Student: Which surface of the target, methionine--tRNA ligase, does this 89-residue minibinder cover?

Target sequence: MATYEDFAALDIRVALVKEVERIPKSKKLYRLKVDLGGEERTVVAGLAERYGERELLGKKVVVLANLEPRTIMGVRSEGMLLAVEDGAVLTPERDVRAGARVR

Starting binder: SININKMSKQEQEDTASNVIAKIVKAIAKGKANEKFTLKLAKKVVKKYGPEMVKVILEFFEKTKDDIEDDVAPEVKKALKKMDKYAKAQ

Modelled complex:
Amino acid sequence: MATYEDFAALDIRVALVKEVERIPKSKKLYRLKVDLGGEERTVVAGLAERYGERELLGKKVVVLANLEPRTIMGVRSEGMLLAVEDGAVLTPERDVRAGARVR
Amino acid sequence: SININKMSKQEQEDTASNVIAKIVKAIAKGKANEKFTLKLAKKVVKKYGPEMVKVILEFFEKTKDDIEDDVAPEVKKALKKMDKYAKAQ
């Protein structure tokens, strides 16, 4: 069972998608550049079956920012974009700044 | 030469991912022939030792679902040729 302290240790933020690029020869992977409020990161996300590049560009999404980085198909991913199991992304219902922390 | 026993699991997997990405890129360009494959195998064995090729193969099997269906078998074929080279060293 998770504790509040377990949740509080996660750095979950709203991020603004600044750049979108399909990873060549991947089934569904995008390389995203996201703005976390004064800091940019590269995040790899498997969204191409559900989202086109243009509809992701400028979108506010939710990112777990303190996940251990991993290299995915040769791209260093520095966080995890949060989506539901069918691939739909999480987004804030109201307009909030990039970098706003989810608590 | 880098001893793989001194590499963390994440360093091994990052290295494997980068090697697999090079093979994928070569396949996409129509340049993943036997010469390319052997050259890559020699580089990997020289830098990391022959055991790294097995690590790369194992990582490929865990992660191949990220790769397009018509590309993944060609990556496997290249990796198996690299493994044959590594086992002969």
């Amino acid at each position: 069972m998770a504790t509040y302290e377990d949740f509080a240790a996660l750095d979950i933020r709203v991020a603004l998608v600044k750049e979108v690029e399909r990873i060549p020869k991947s089934k569904k992977l995008y390389r995203l550049k996201v703005d976390l409020g004064g800091e940019e990161r590269t995040v790899v996300a498997g969204l191409a079956e559900r989202y086109g590049e243009r509809e992701l560009l400028g979108k506010k999404v939710v990112v777990l920012a303190n996940l251990e980085p991993r290299t995915i198909m040769g791209v260093r991913s520095e966080g995890m974009l949060l989506a539901v199991e069918d691939g739909a992304v999480l987004t804030p219902e109201r307009d909030v700044r990039a970098g706003a922390r989810v608590r | 030469s880098i001893n793989i026993n001194k590499m963390s699991k994440q360093e091994q997997e990052d290295t494997a991912s980068n090697v697999i990405a090079k093979i994928v890129k070569a396949i996409a360009k129509g340049k993943a022939n036997e010469k390319f494959t052997l050259k890559l195998a020699k580089k990997v064995v020289k830098k990391y030792g022959p055991e790294m090729v097995k690590v790369i193969l194992e990582f490929f099997e865990k992660t191949k679902d990220d790769i397009e269906d018509d590309v993944a078998p060609e990556v496997k074929k290249a990796l198996k040729k690299m493994d044959k080279y590594a086992k002969a060293q």

Tutor: It covers two stretches of loop and strand: the lysine-rich Lys25 to Leu29, and Glu68 to Gly74. The binder's first helix lies along the second stretch and reaches target Lys25, while its third helix and the following loop meet target Lys25, Lys27 and Met73. All structures and outcomes here are computed predictions, unconfirmed by experiment.

Student: Each round mutates the best design so far, the parent. What does arginine in place of Ser17 do?

Tutor: Predicted binding is far weaker. Ser17, in the first helix, hydrogen-bonds to the backbone of target Thr71, Met73 and Gly74. The arginine variant has no reliable placement, perhaps because a long side chain cannot fit so near that backbone.

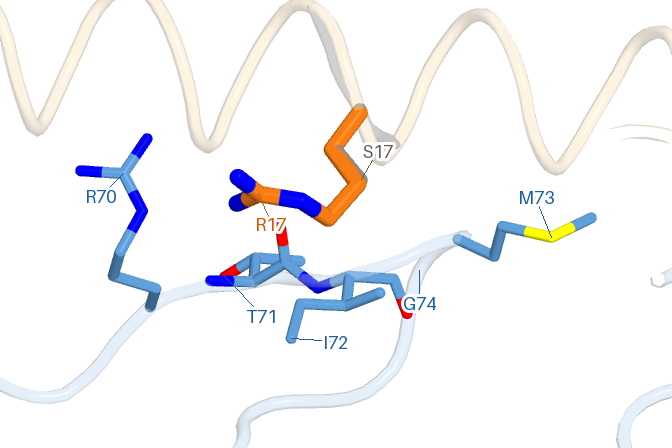
Arginine (orange) in place of Ser17 (gray), overlaid on the parent's pose, with target Arg70 to Gly74 in blue. The close-ups each come from a single predicted structure, whose polar contacts are dashed; the text goes by what most predictions agree on, which may be fewer bonds.

Student: And glutamate in place of Asp66, with tyrosine in place of Ile67?

Tutor: The pair scores below the parent. Position 66, ending the third helix, keeps its backbone hydrogen bond with target Lys27 but stops resting against Leu29 and Met73. Tyrosine still meets Met73 from the loop, while binder Ala28 loses target Lys25. Reduced packing may be responsible.

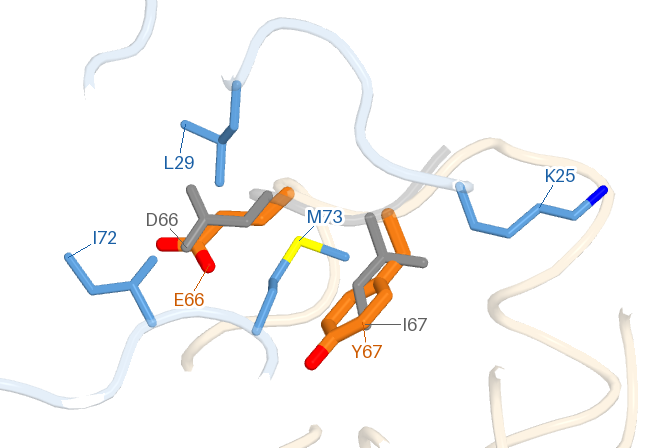
Glutamate and tyrosine in place of Asp66 and Ile67, with target Leu29 and Met73.

Student: Tryptophan in place of Ile67, with aspartate in place of the binder's Glu68?

Tutor: The predicted effect is strongly negative. These loop residues originally touch target Met73, Lys25 and Ser26. The variant cannot be placed with confidence, and neither mutation can be singled out.

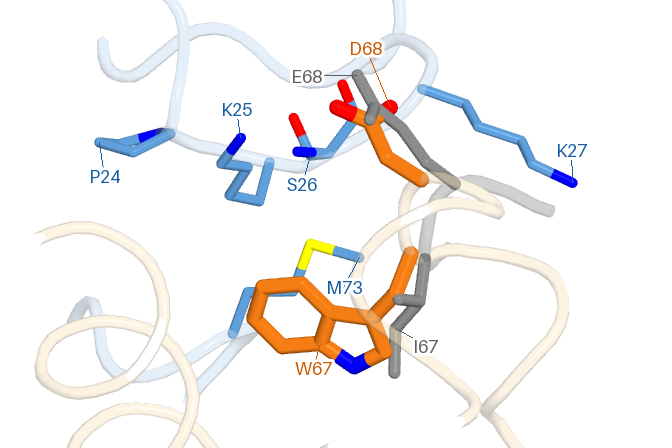
Tryptophan and aspartate in place of binder Ile67 and Glu68, with target Lys25, Ser26 and Met73.

Student: What about glutamate in place of Gln10?

Tutor: Predicted binding is weaker. From the first helix, Gln10 leans on target Glu68 and hydrogen-bonds to the backbone of Pro69. The variant's pose is uncertain, but glutamate cannot donate that bond and may repel the target's glutamate.

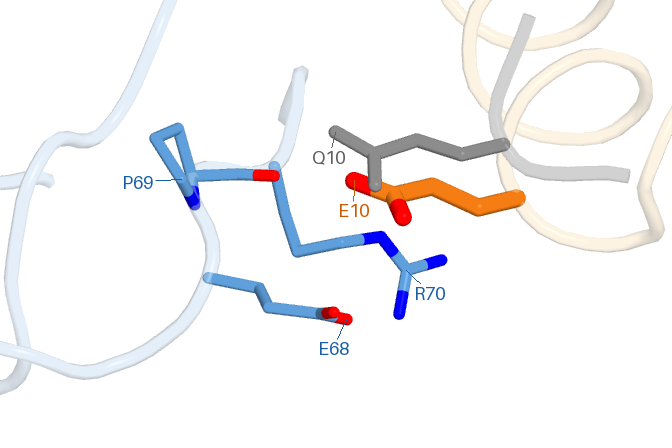
Glutamate in place of Gln10, with target Glu68 to Arg70.

Student: Valine in place of Ser17, with proline in place of Ile67?

Tutor: Together they are predicted to be very damaging, and no dependable pose emerges. Valine lacks the hydroxyl for bonding to the target backbone, and proline could distort the loop beside target Met73. Either might be responsible.

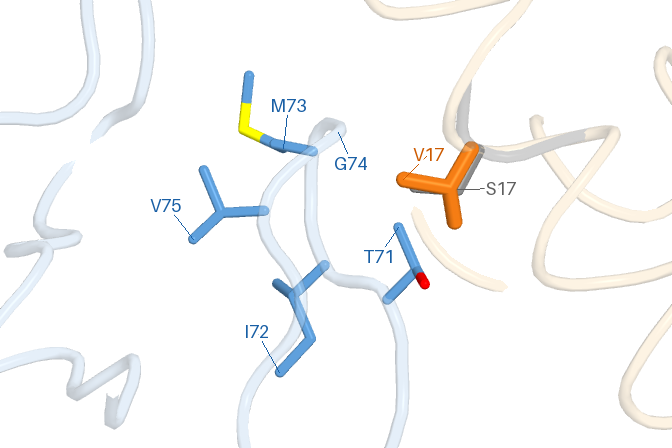
Valine in place of Ser17, overlaid on the parent's pose, with target Thr71 to Val75.

Student: Tryptophan in place of Ser17?

Tutor: It scores far below the parent, still the starting design. No trustworthy contacts replace serine's hydrogen bonds; the rings are probably too bulky for this site.

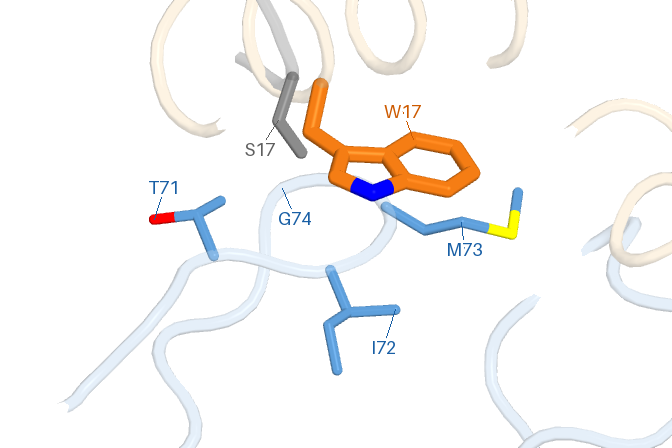
Tryptophan in place of Ser17, with target Thr71 to Gly74.

Student: Asparagine in place of Gln10?

Tutor: Predicted binding is much stronger, and this becomes the parent. The shorter amide gives up target Pro69, hydrogen-bonds to target Glu68 and Arg70, and lies against that arginine. Binder Asp14 gains a salt bridge to Arg70, and binder Asp66 a hydrogen bond to target Ser26. An amide both donates and accepts, which plausibly suits oppositely charged neighbours, and asparagine's reach seems to fit better.

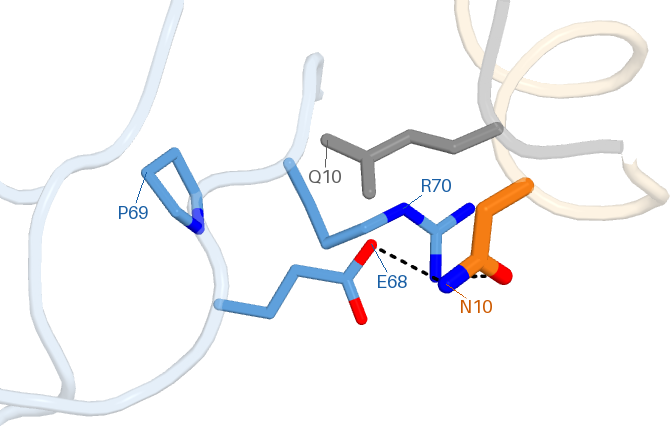
Asparagine in place of Gln10, with target Glu68 to Arg70.

Student: Glycine in place of Ala21?

Tutor: The predicted effect is negative. Both residues only graze target Met73 and Gly74, and binder Ser17 even gains a backbone bond to Gly74, so contacts don't explain it. Glycine may destabilize the first helix.

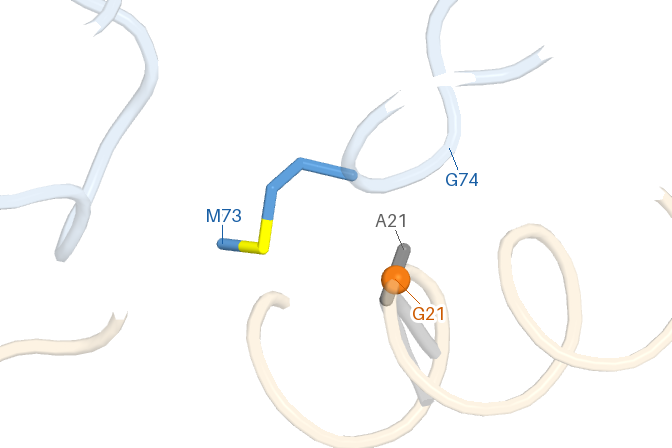
Glycine in place of Ala21, with target Met73 and Gly74.

Student: Tyrosine in place of Ala28, with lysine in place of Asp66?

Tutor: Predicted binding is far weaker. In the parent, Ala28 touches target Lys25, and Asp66 hydrogen-bonds to target Ser26 and the backbone of Lys27 and Lys28. The variant's placement is unresolved. Tyrosine might crowd the site, or the target's lysines might repel the new one.

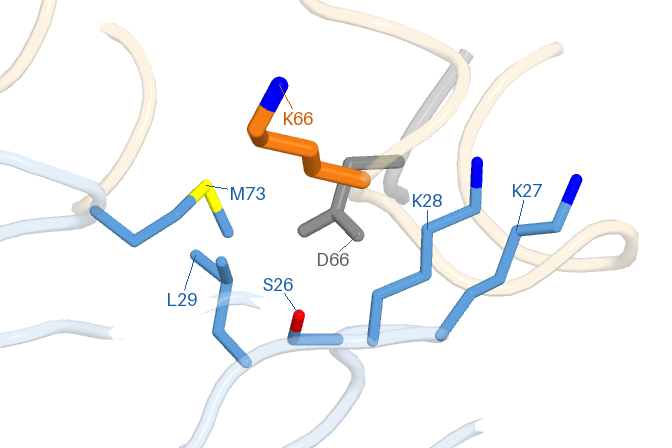
Lysine in place of Asp66, with target Ser26 to Leu29.

Student: Aspartate in place of Ser17, with leucine in place of Asn18?

Tutor: This round is predicted to be advantageous, and both mutations carry forward. Aspartate keeps the bonds to the backbone of target Met73 and Gly74, loses the one to Thr71, and nestles against Thr71, Ile72 and Met73. Leucine rests on Thr71 and Gly74, which asparagine hardly reaches. The added packing may outweigh the loss of binder Asp66's side-chain bonds to target Ser26 and Lys27, though neither mutation earns the credit alone.

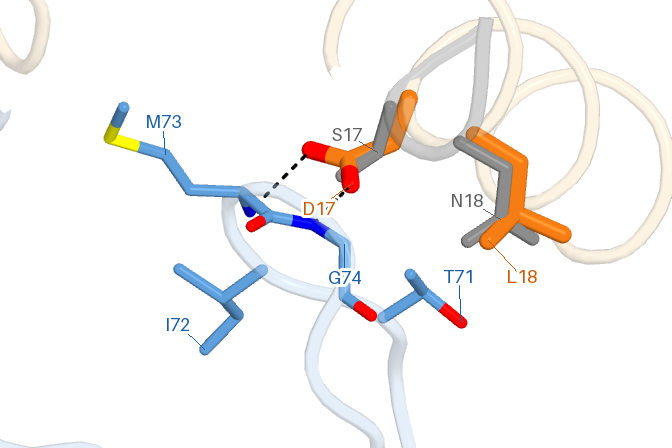
Aspartate and leucine in place of Ser17 and Asn18, with target Thr71 to Gly74.

Student: Glutamine in place of Asp66?

Tutor: It scores above the parent and replaces it. The backbone bond with target Lys27 persists, and the longer, neutral side chain now reaches target Met73, a likely source of the gain.

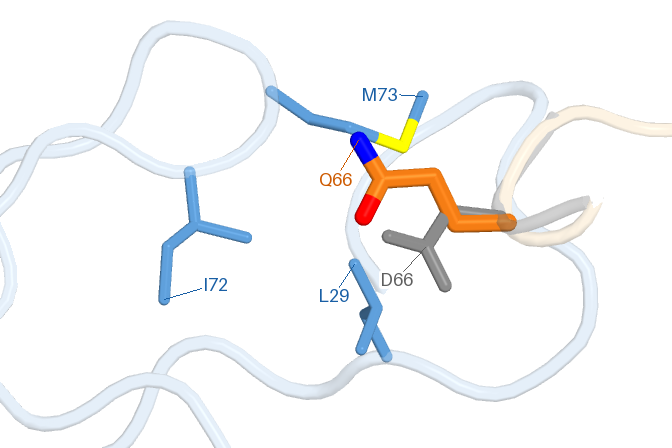
Glutamine in place of Asp66, with target Leu29, Ile72 and Met73.

Student: Glutamate in place of Asp17, with serine in place of Asp69?

Tutor: The predicted effect is strongly negative, with no convincing pose. Glutamate may be too long for aspartate's niche beside target Met73 and Gly74, and serine cannot reproduce the salt bridge from loop residue Asp69 to target Lys27.

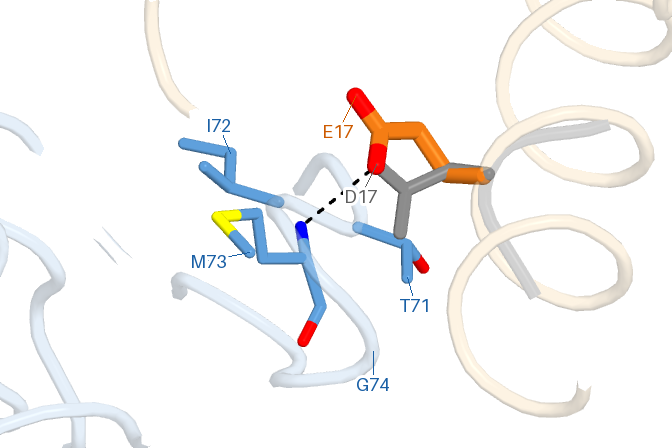
Glutamate in place of Asp17, with target Thr71 to Gly74.

Student: Isoleucine in place of Leu18?

Tutor: It is predicted to be tolerated, scoring about level, so leucine stays. Isoleucine keeps target Thr71 but loses Gly74, while binder Ala21 settles against target Met73. These changes may cancel out.

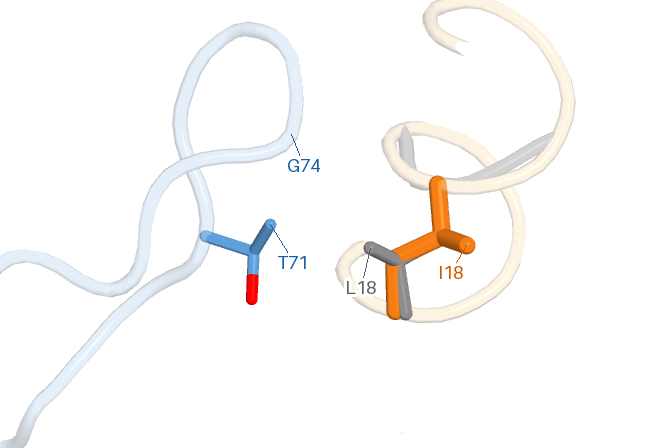
Isoleucine in place of Leu18, with target Thr71 and Gly74.

Student: Proline in place of Asp65, with glutamate in place of Asp69?

Tutor: Predicted binding is much weaker. Both positions keep their bonds to target Lys27. Binder Gln66 loses target Met73, while binder Asp14 gains a salt bridge to target Arg76. That hardly explains so large a drop; proline may strain the third helix.

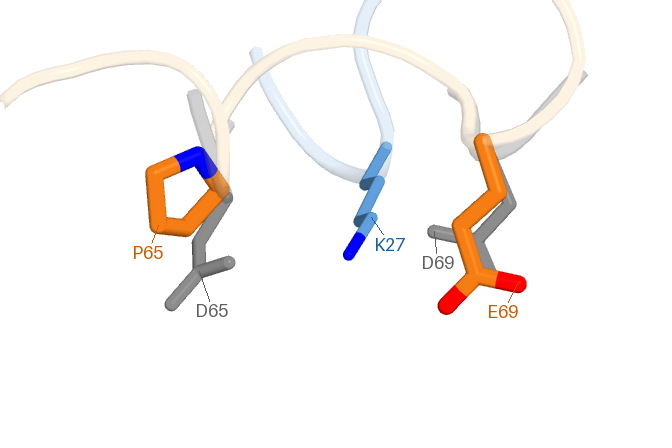
Proline and glutamate in place of Asp65 and Asp69, with target Lys27.

Student: Isoleucine in place of Asp17?

Tutor: The mutation is predicted to be very damaging and leaves the pose in doubt. This branched hydrocarbon cannot make aspartate's hydrogen bonds to the backbone of target Met73 and Gly74, so packing alone seems insufficient here.

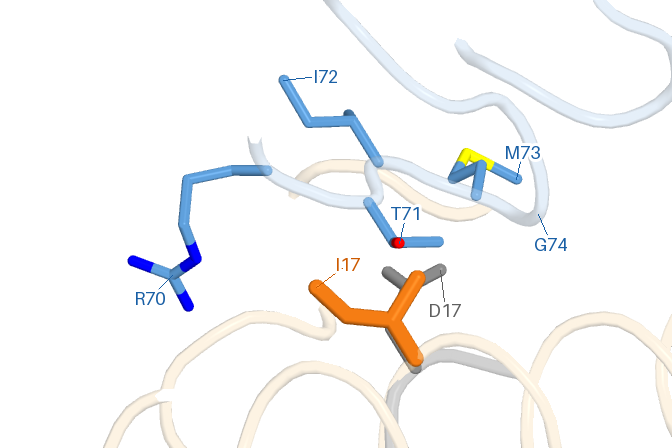
Isoleucine in place of Asp17, overlaid on the parent's pose, with target Arg70 to Gly74.

Student: Glutamate in place of Asn10, with histidine in place of Leu18?

Tutor: The pair scores far below the parent. Glutamate still touches target Arg70, but loses asparagine's hydrogen bonds and brings negative charge near target Glu68. Histidine makes no lasting contact where leucine covers target Thr71 and Gly74. Both may contribute, despite a new salt bridge from binder Asp14 to target Arg76.

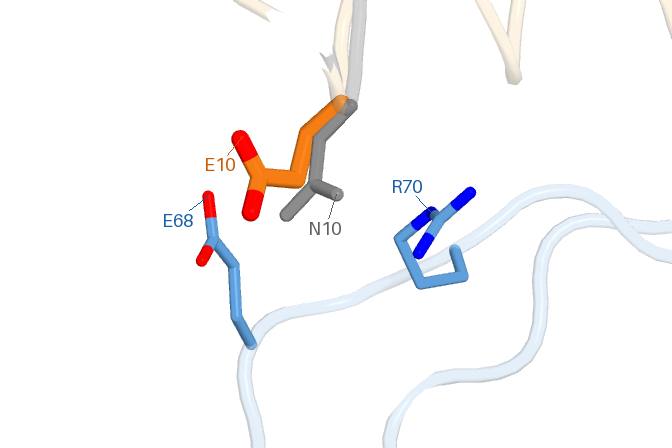
Glutamate in place of Asn10, with target Glu68 and Arg70.

Student: Glutamine in place of both Glu13 and Val24?

Tutor: Predicted binding is far weaker. Along the first helix, Glu13 forms a salt bridge with target Arg70, and Val24 presses against target Lys25. With no credible pose for the variant, either the lost charge or the lost nonpolar surface could be the cause.

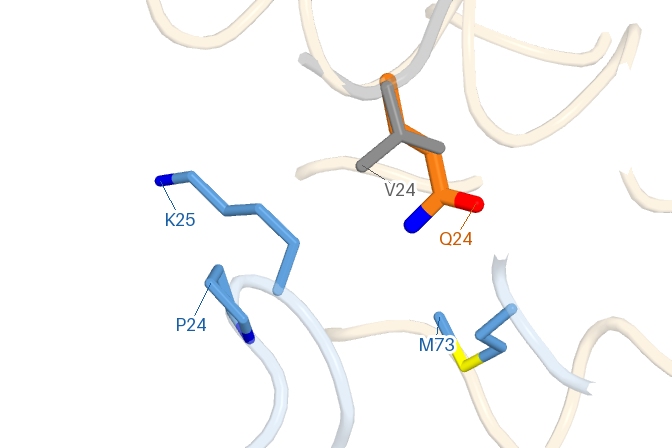
Glutamine in place of binder Val24, with target Pro24, Lys25 and Met73.

Student: Which design comes out best overall?

Tutor: The one with asparagine in place of Gln10, aspartate in place of Ser17, leucine in place of Asn18 and glutamine in place of Asp66. Its predicted binding is much stronger than the starting design's, and its interface is modelled with confidence.

Final binder: SININKMSKNEQEDTADLVIAKIVKAIAKGKANEKFTLKLAKKVVKKYGPEMVKVILEFFEKTKDQIEDDVAPEVKKALKKMDKYAKAQ

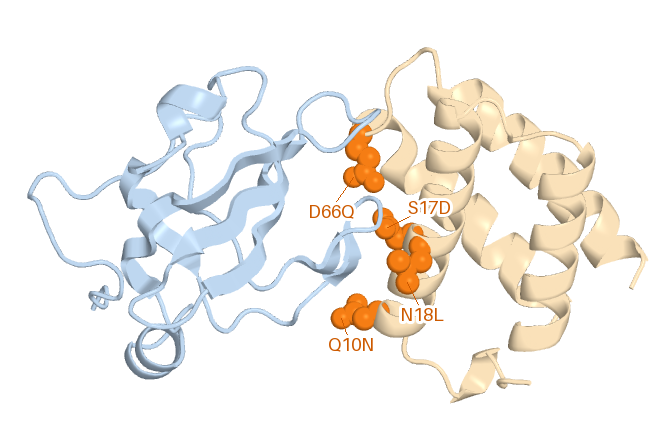
The final complex, with the target pale blue, the binder pale orange and the mutated side chains as orange spheres.

Student: So what does this target want from a binder?

Tutor: The predictions favor a first helix that surrounds target Arg70 with a short, neutral amide at position 10 and acids at 13 and 14. Position 17 suits a short, polar side chain that bonds to the target backbone, and 18 suits leucine or isoleucine against target Thr71. Binder Gln66 and Ile67 cover target Met73. Binder Val24, Ala28, Glu68 and Val71 enclose target Lys25, while binder Asp69 pairs with target Lys27, though none of these five is varied alone.

The predictions disfavor glutamate at 10, bulky or nonpolar residues at 17, and glycine at 21. Proline at 65 or 67, aromatics at 67 and lysine at 66 also warrant caution, although that evidence comes only from paired mutations.